Interviewer: The target is an ABM domain-containing protein from Shewanella: MDQQGVFITAEIHIKDEVPLAQGIAAVRQFCVDMNSEPGCSLAMALQNKTNPKQFVFWERYNDQAAFDAHFAADHTQAFIKSALTDLKQAFDYQLLTTEG

The starting minibinder is: SDIIDAVRQYIQARLFYKGLPTSRALPVAELFEEIAERELGDEIDNPTLDSIEEVVESFARELLRRREEFGVSAATVRELRTGLLEFVRDYYEN

The two are predicted to dock like this:
């Protein structure tokens, strides 16, 4: 039986007026910061190969409390305040098990 | 402006963490921008802390009045108002 958790995908776009290198640096740093969270077991930033300003974060938090802590974290608030990106959509998921 | 964009992102993220899908959180963020455009006019490009706080208050009142339309509880509106005031104050102080 696979471990449950809070699974998230978040699609973010670096704004048109933000230089790509600046946006990449911010996205990279935020991903590093998410991986530093004790309650975050997975944080990956995937860059769209044909539109380099578009990214999807794939994230897993150990439980709801860890996910709440992620929102409250200083690095999360700083990323939001930077206003370098737009949050286009996000979804949460449950793990689909193969057991009946 | 940068602050208006930051507030829109905050609203979407905060509501997602409260359990609203992004498709329902986006209209709430758009409401904030509509009210900001209405109340700030040309100042929207570089608003003061005081003017943004007034927009937050107007936004919270209108969202509360229309909460059933947006699918948010009165408690969620109060929490969002408090969080937004803290967020904008921190934005202007740092």
């Amino acid at each position: 039986m696979d471990q449950q958790g809070v699974f998230i995908t978040a699609e973010i776009h670096i704004k048109d007026e933000v230089p790509l290198a600046q946006g990449i640096a911010a996205v990279r740093q935020f991903c590093v910061d998410m991986n530093s969270e004790p309650g975050c077991s997975l944080a990956m930033a995937l860059q769209n190969k044909t539109n380099p300003k578009q990214f999807v974060f794939w994230e897993r938090y150990n439980d709801q409390a860890a996910f709440d802590a992620h929102f409250a974290a200083d690095h999360t608030q700083a990323f939001i305040k930077s206003a370098l990106t737009d949050l286009k959509q996000a979804f949460d998921y449950q793990l689909l098990t193969t057991e009946g | 402006s940068d602050i208006i964009d930051a507030v829109r992102q905050y609203i979407q993220a905060r509501l997602f963490y409260k359990g609203l899908p992004t498709s329902r959180a986006l209209p709430v963020a758009e409401l904030f921008e509509e009210i900001a455009e209405r109340e700030l006019g040309d100042e929207i490009d570089n608003p003061t802390l005081d003017s943004i706080e007034e927009v937050v208050e107007s936004f919270a009142r209108e969202l509360l009045r229309r909460r059933e339309e947006f699918g948010v509880s009165a408690a969620t509106v109060r929490e969002l108002r408090t969080g937004l005031l803290e967020f904008v104050r921190d934005y202007y102080e740092n």

Designer: Every structure and binding effect here is a computed prediction, not a measurement.

Interviewer: Binder R14, on helix 1, rests against target F71. Is the R14Y variant predicted to be a stronger or weaker binder than the start?

Designer: Stronger, so it becomes the template, the best design so far and the base for further mutations. The tyrosine still meets F71, and an aromatic ring probably suits that neighbour better than a flexible, charged chain. The gain comes even though binder T22 loses its hydrogen bond to the backbone of target A90.

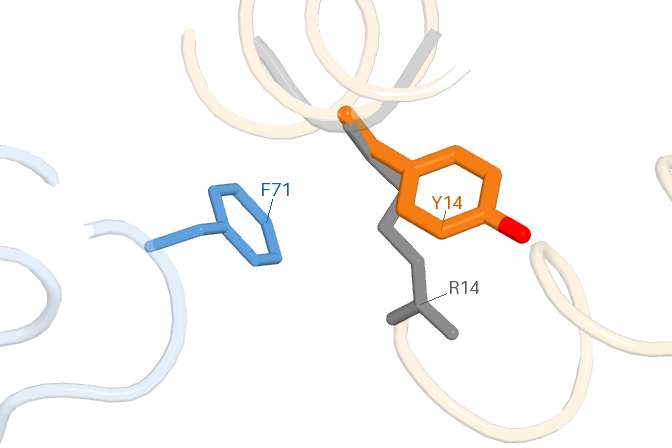
R14Y beside target F71, with the old side chain gray, the new one orange and target residues blue. These views use one predicted model apiece and draw its polar contacts as dashes; the text follows the consensus of the predictions, so the two can differ.

Interviewer: Binder F87, on helix 4, lies against target I80 and K81. Does F87D help or hurt predicted binding?

Designer: It hurts badly, and no reliable bound arrangement emerges. Aspartate could in principle pair with K81, but that probably cannot replace a ring covering I80 and the lysine's hydrocarbon stem.

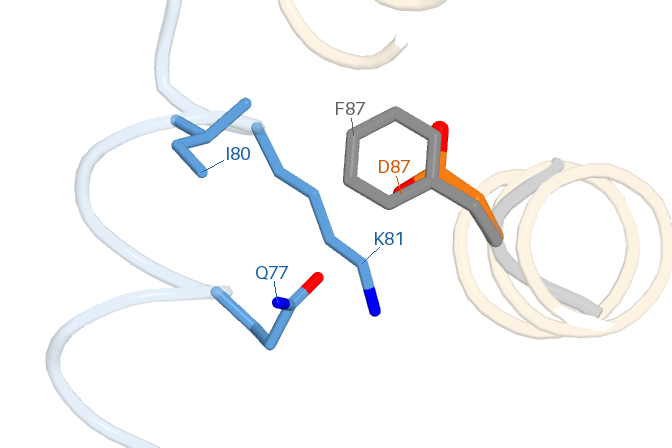
F87D with target Q77, I80 and K81.

Interviewer: Binder F16 reaches target I8, F67, A90, F91 and D92. Explain what F16I does to binding.

Designer: It impairs predicted binding. Isoleucine touches only target L87 and A90, apparently too short to span the ring's patch. Binder T22 regains its hydrogen bond to A90 but stops packing against it.

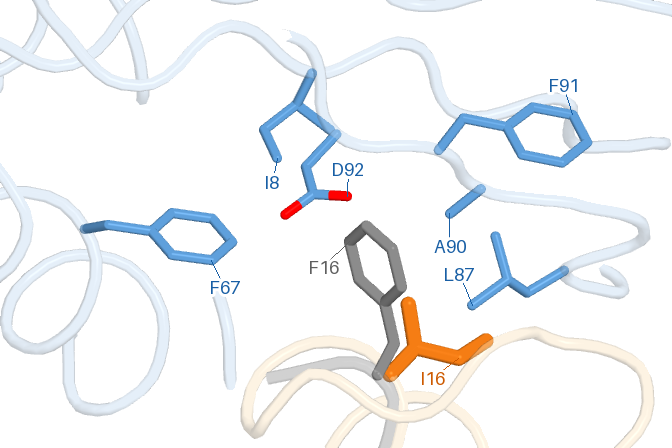
F16I with target I8, F67, L87, A90, F91 and D92.

Interviewer: Binder D5 forms a salt bridge with target K15, near the like-charged E17, while F16 spans that same patch. Is D5T with F16Y favourable or unfavourable?

Designer: Unfavourable, by the prediction. T5 hydrogen-bonds to K15 and touches target A83. Y16 hydrogen-bonds to the backbone of target F91 but loses F67 and D92. Either the missing salt bridge or the altered ring packing could be responsible.

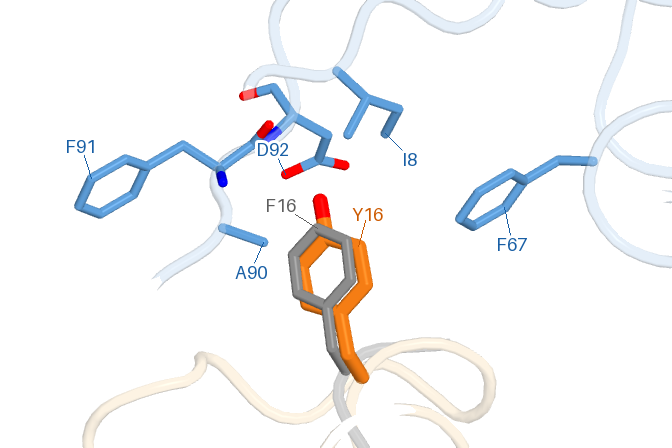
F16Y with target I8, F67, A90, F91 and D92.

Interviewer: F87R replaces the binder's ring against target I80 and K81 with arginine. Which is expected to bind more tightly, variant or template?

Designer: The template, by far. The variant cannot be placed on the target with confidence. Repulsion from K81 may contribute, but since aspartate also fares badly, losing the hydrophobic ring is the likelier common cause.

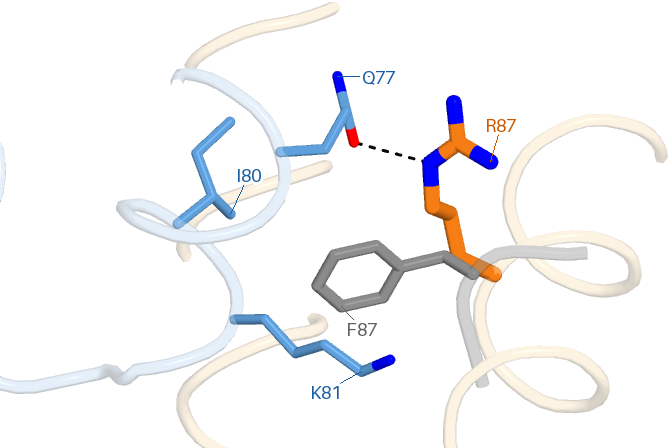
F87R with target Q77, I80 and K81.

Interviewer: Y14V and F87E together alter the binder's contacts with target F71 and with I80 and K81. Stronger or weaker?

Designer: Predicted to be far weaker, with no dependable complex. That fits the other charged replacements of F87, although the valine's share cannot be separated.

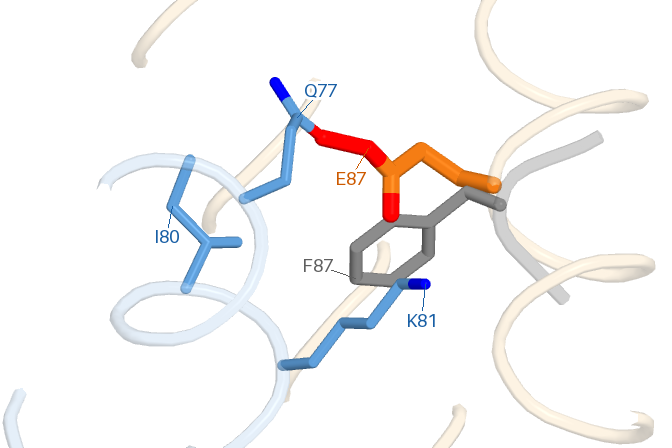
F87E with target Q77, I80 and K81.

Interviewer: Binder A6, on helix 1, touches target K81. Does A6L help or hurt?

Designer: It hurts predicted binding severely, leaving the binder's placement uncertain. The alanine probably sits where the proteins approach too closely to admit a leucine.

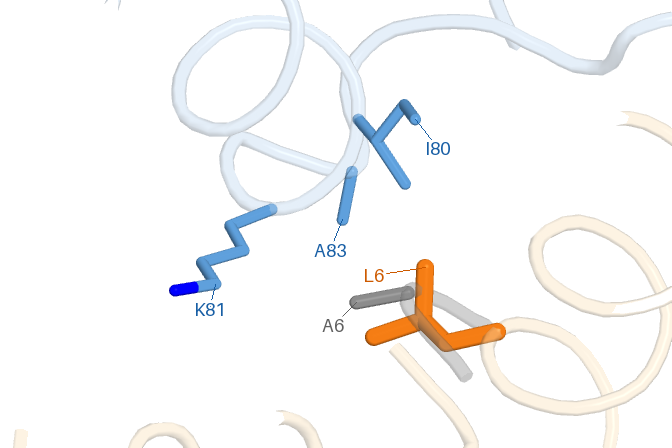
A6L with target I80, K81 and A83.

Interviewer: What does A6W, at that same contact with target K81, do to binding?

Designer: It greatly impairs modelled binding, and no convincing complex forms. Both an aliphatic and an aromatic replacement fare badly, which suggests that size is the problem.

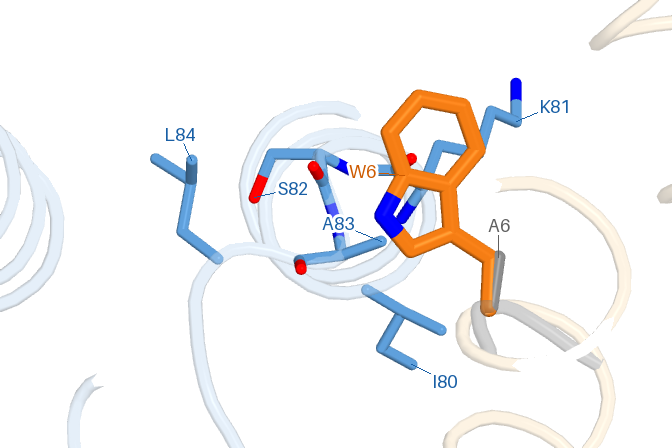
A6W laid onto the template's pose, with target I80, K81, S82, A83 and L84.

Interviewer: Binder F16 covers the patch around target I8 and F91, and binder D90 pairs with target K81. Is F16M with D90E favourable or unfavourable?

Designer: Strongly unfavourable in the prediction, with no trustworthy structure to explain it. Methionine gives up a flat ring and glutamate lengthens the acidic arm. Both look mild, and neither can be blamed alone.

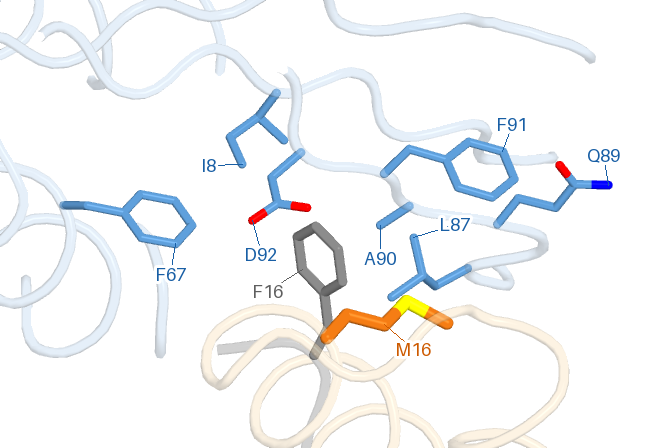
F16M with target residues including I8, F67, A90 and F91.

Interviewer: In the template, binder Q9 only grazes target I80 and T85. Which should bind more tightly, the Q9F variant or the template?

Designer: The variant, by a large predicted margin, so the template now carries R14Y and Q9F. The ring nestles among target I12, F79, I80, T85, D86 and L87, probably filling a largely hydrophobic pocket that glutamine uses poorly. Binder D2 also gains a salt bridge with target K15 and contact with A83, and binder T22 recovers its hydrogen bond to A90.

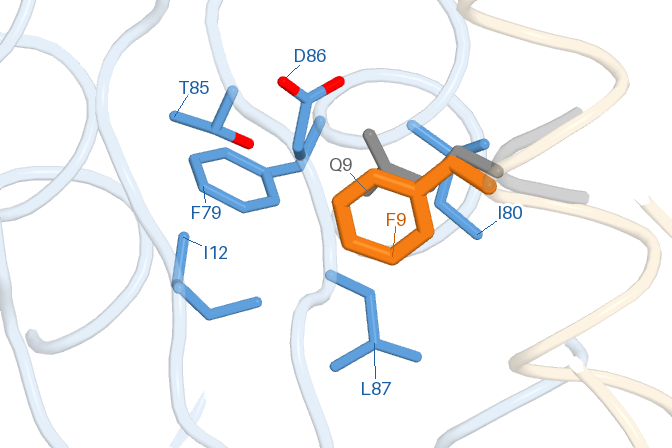
Q9F with target I12, F79, I80, T85, D86 and L87.

Interviewer: Binder D5 pairs with target K15, and binder Y91 leans on target K81. Does D5A with Y91W make a stronger or weaker binder?

Designer: A weaker one, as computed. A5 only brushes target K15 and A83, while W91 keeps the K81 contact and adds a hydrogen bond to its backbone. Losing the salt bridge may outweigh that addition, though the bulkier tryptophan could carry its own cost.

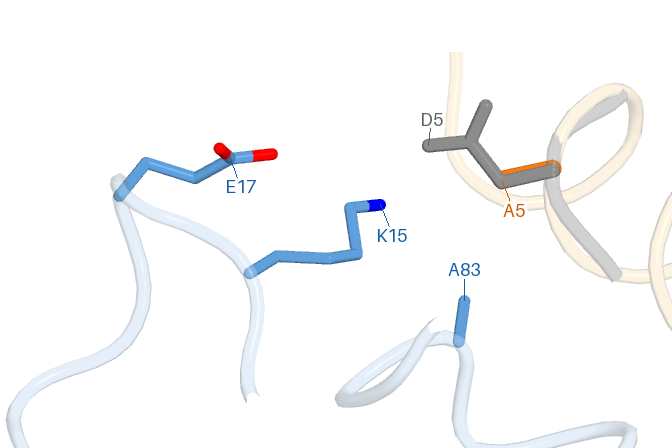
D5A with target K15, E17 and A83.

Interviewer: Binder A6 sits against target K81, and F9 occupies the pocket by target I12 and F79. Does A6L with F9L help or hurt?

Designer: It hurts greatly in the prediction, and no bound position is credible. A6L is already damaging alone, so this says little about leucine at position 9, except that it does not compensate.

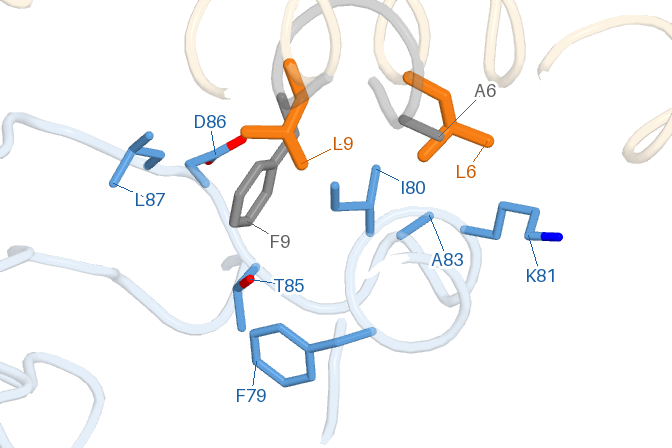
F9L and A6L with target residues including F79, I80, K81 and L87.

Interviewer: Binder Y17 contacts target F67 and F71. Binder T22, on helix 2, touches target Q89 and A90 and hydrogen-bonds to the A90 backbone. What do Y17I and T22S do together?

Designer: They enhance predicted binding, and both join the template. I17 keeps both aromatic neighbours, and its backbone gains a hydrogen bond to target Q64. S22 retains the threonine's contacts. A smaller residue at 17 may let the helix settle nearer Q64, but neither mutation can take the credit alone.

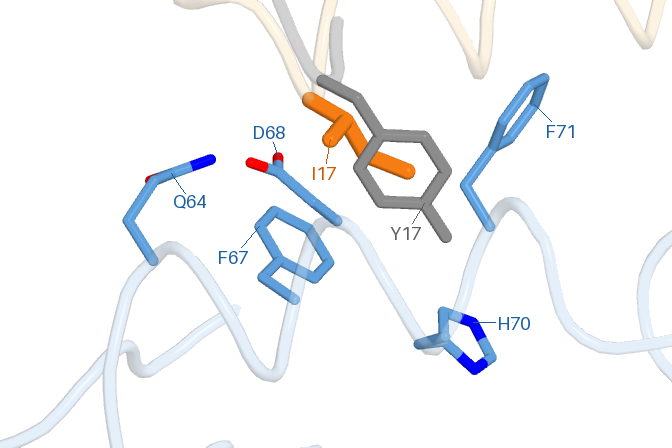
Y17I with target Q64, F67, D68, H70 and F71.

Interviewer: I17G removes the binder side chain now lying against target F67 and F71. Favourable or unfavourable?

Designer: Neither; the prediction looks neutral, and the template keeps I17. Glycine loses the packing but preserves the backbone hydrogen bond to target Q64, suggesting that the side chain contributes little here.

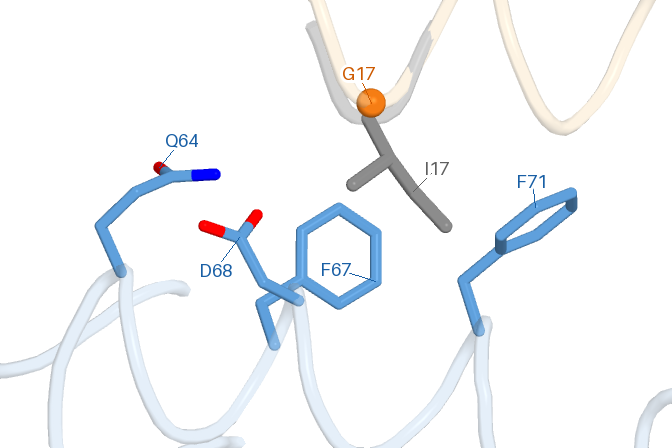
I17G with target Q64, F67, D68 and F71.

Interviewer: Binder Y14 touches target F71, and I17 touches both F67 and F71. Which binds more tightly, the template or a variant with Y14M and I17N?

Designer: They are predicted to be about equivalent, so the template stays. Both new residues keep those contacts, and the bond to target Q64 persists. N17 adds hydrogen bonds to target D68 and the F67 backbone, which may merely replace bonds to water.

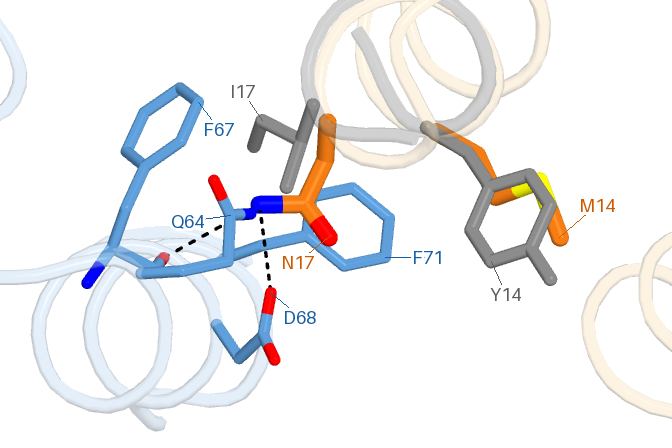
I17N and Y14M with target Q64, F67, D68 and F71.

Interviewer: Binder V28, on helix 2, has no consistent contact with the target. Is V28I a stronger or weaker binder?

Designer: Neither; it is expected to bind equivalently and is not kept. Isoleucine makes no lasting contact either, so its extra carbon probably offers the interface nothing.

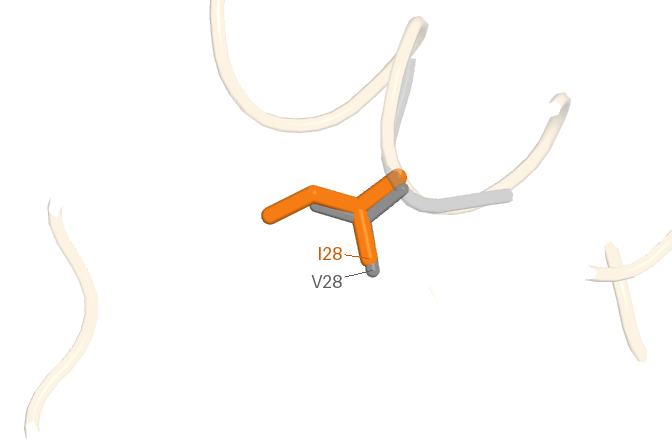
V28I, with no target residue near enough to be drawn.

Interviewer: Binder D2 pairs with target K15, lies near E17 and touches A83. Binder S22 meets target Q89 and hydrogen-bonds to the A90 backbone. Does D2H with S22V help or hurt?

Designer: It hurts predicted binding. H2 keeps A83 but loses the salt bridge, and V22 keeps its packing but has no hydroxyl for the hydrogen bond. Either polar loss could explain the decline, which comes despite binder A6 gaining contact with target K81 and binder D5 no longer lying near the like-charged target D86.

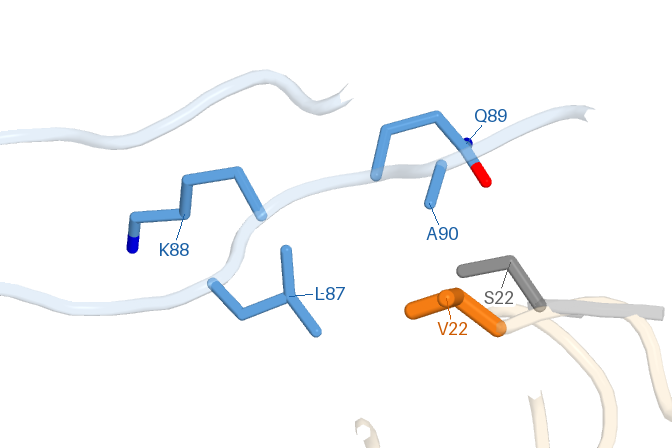
S22V with target L87, K88, Q89 and A90.

Interviewer: Binder F9 sits among target I12, F79, I80, T85, D86 and L87. Explain what F9R does.

Designer: It sharply impairs computed binding. Arginine retains only I80 and L87, and binder D2 loses its contacts with target K15 and A83. A charged tip is probably a poor match for this greasy pocket.

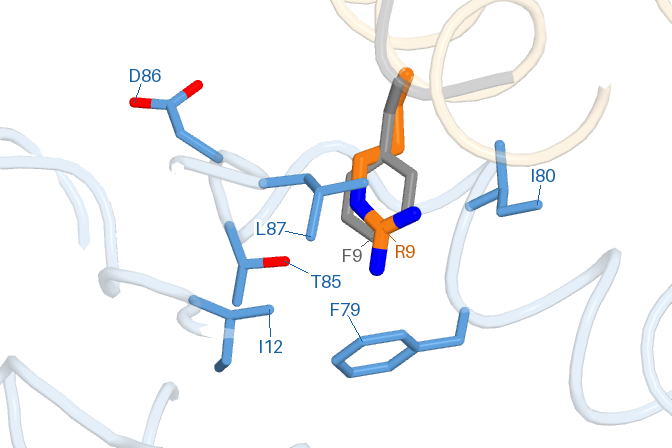
F9R with target I12, F79, I80, T85, D86 and L87.

Interviewer: Binder A13 touches target F71, while I17 meets F67 and F71. Is A13L with I17R favourable or unfavourable?

Designer: Neither; predicted binding is about unchanged, and the template stands. L13 still touches F71, and R17 keeps the isoleucine's contacts while adding a salt bridge with target D68. The contacts do not explain why that brings no net gain.

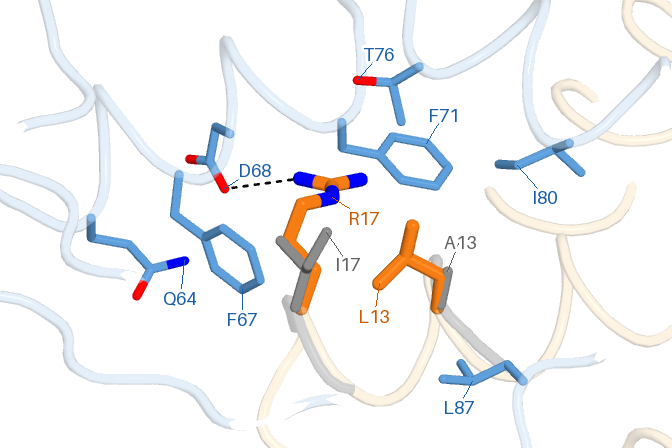
I17R and A13L with target residues including Q64, F67, D68 and F71.

Interviewer: Which design comes out best overall?

Designer: The one carrying Q9F, R14Y, Y17I and T22S, which has a confidently modelled interface and is predicted to bind far better than the start: SDIIDAVRFYIQAYLFIKGLPSSRALPVAELFEEIAERELGDEIDNPTLDSIEEVVESFARELLRRREEFGVSAATVRELRTGLLEFVRDYYEN

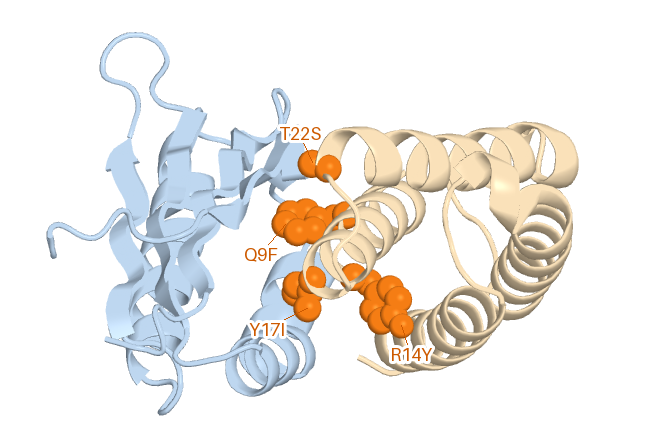
The whole final complex, with the target pale blue, the binder pale orange and side chains that differ from the start as orange spheres.

Interviewer: What does this target want from a binder?

Designer: The predictions favour three phenylalanine anchors: binder F9 in the pocket lined by target I12, F79, I80 and L87; F16 across target I8, F67, A90 and F91; and F87 against target I80 and K81. Binder position 6, close to target K81, is best left as a small alanine.

Around those anchors, they favour tyrosine over arginine at binder position 14, beside target F71, with methionine apparently tolerated. They also lean toward aspartates at 2 and 5 facing target K15 and a small hydroxyl side chain at 22 for the target A90 backbone, though that evidence comes from paired mutations. Position 17 accepts isoleucine, glycine, asparagine or arginine, each with its backbone bonded to target Q64.

What the predictions argue against is charge at binder positions 9 or 87, bulk at 6, and replacing the phenylalanine at 16.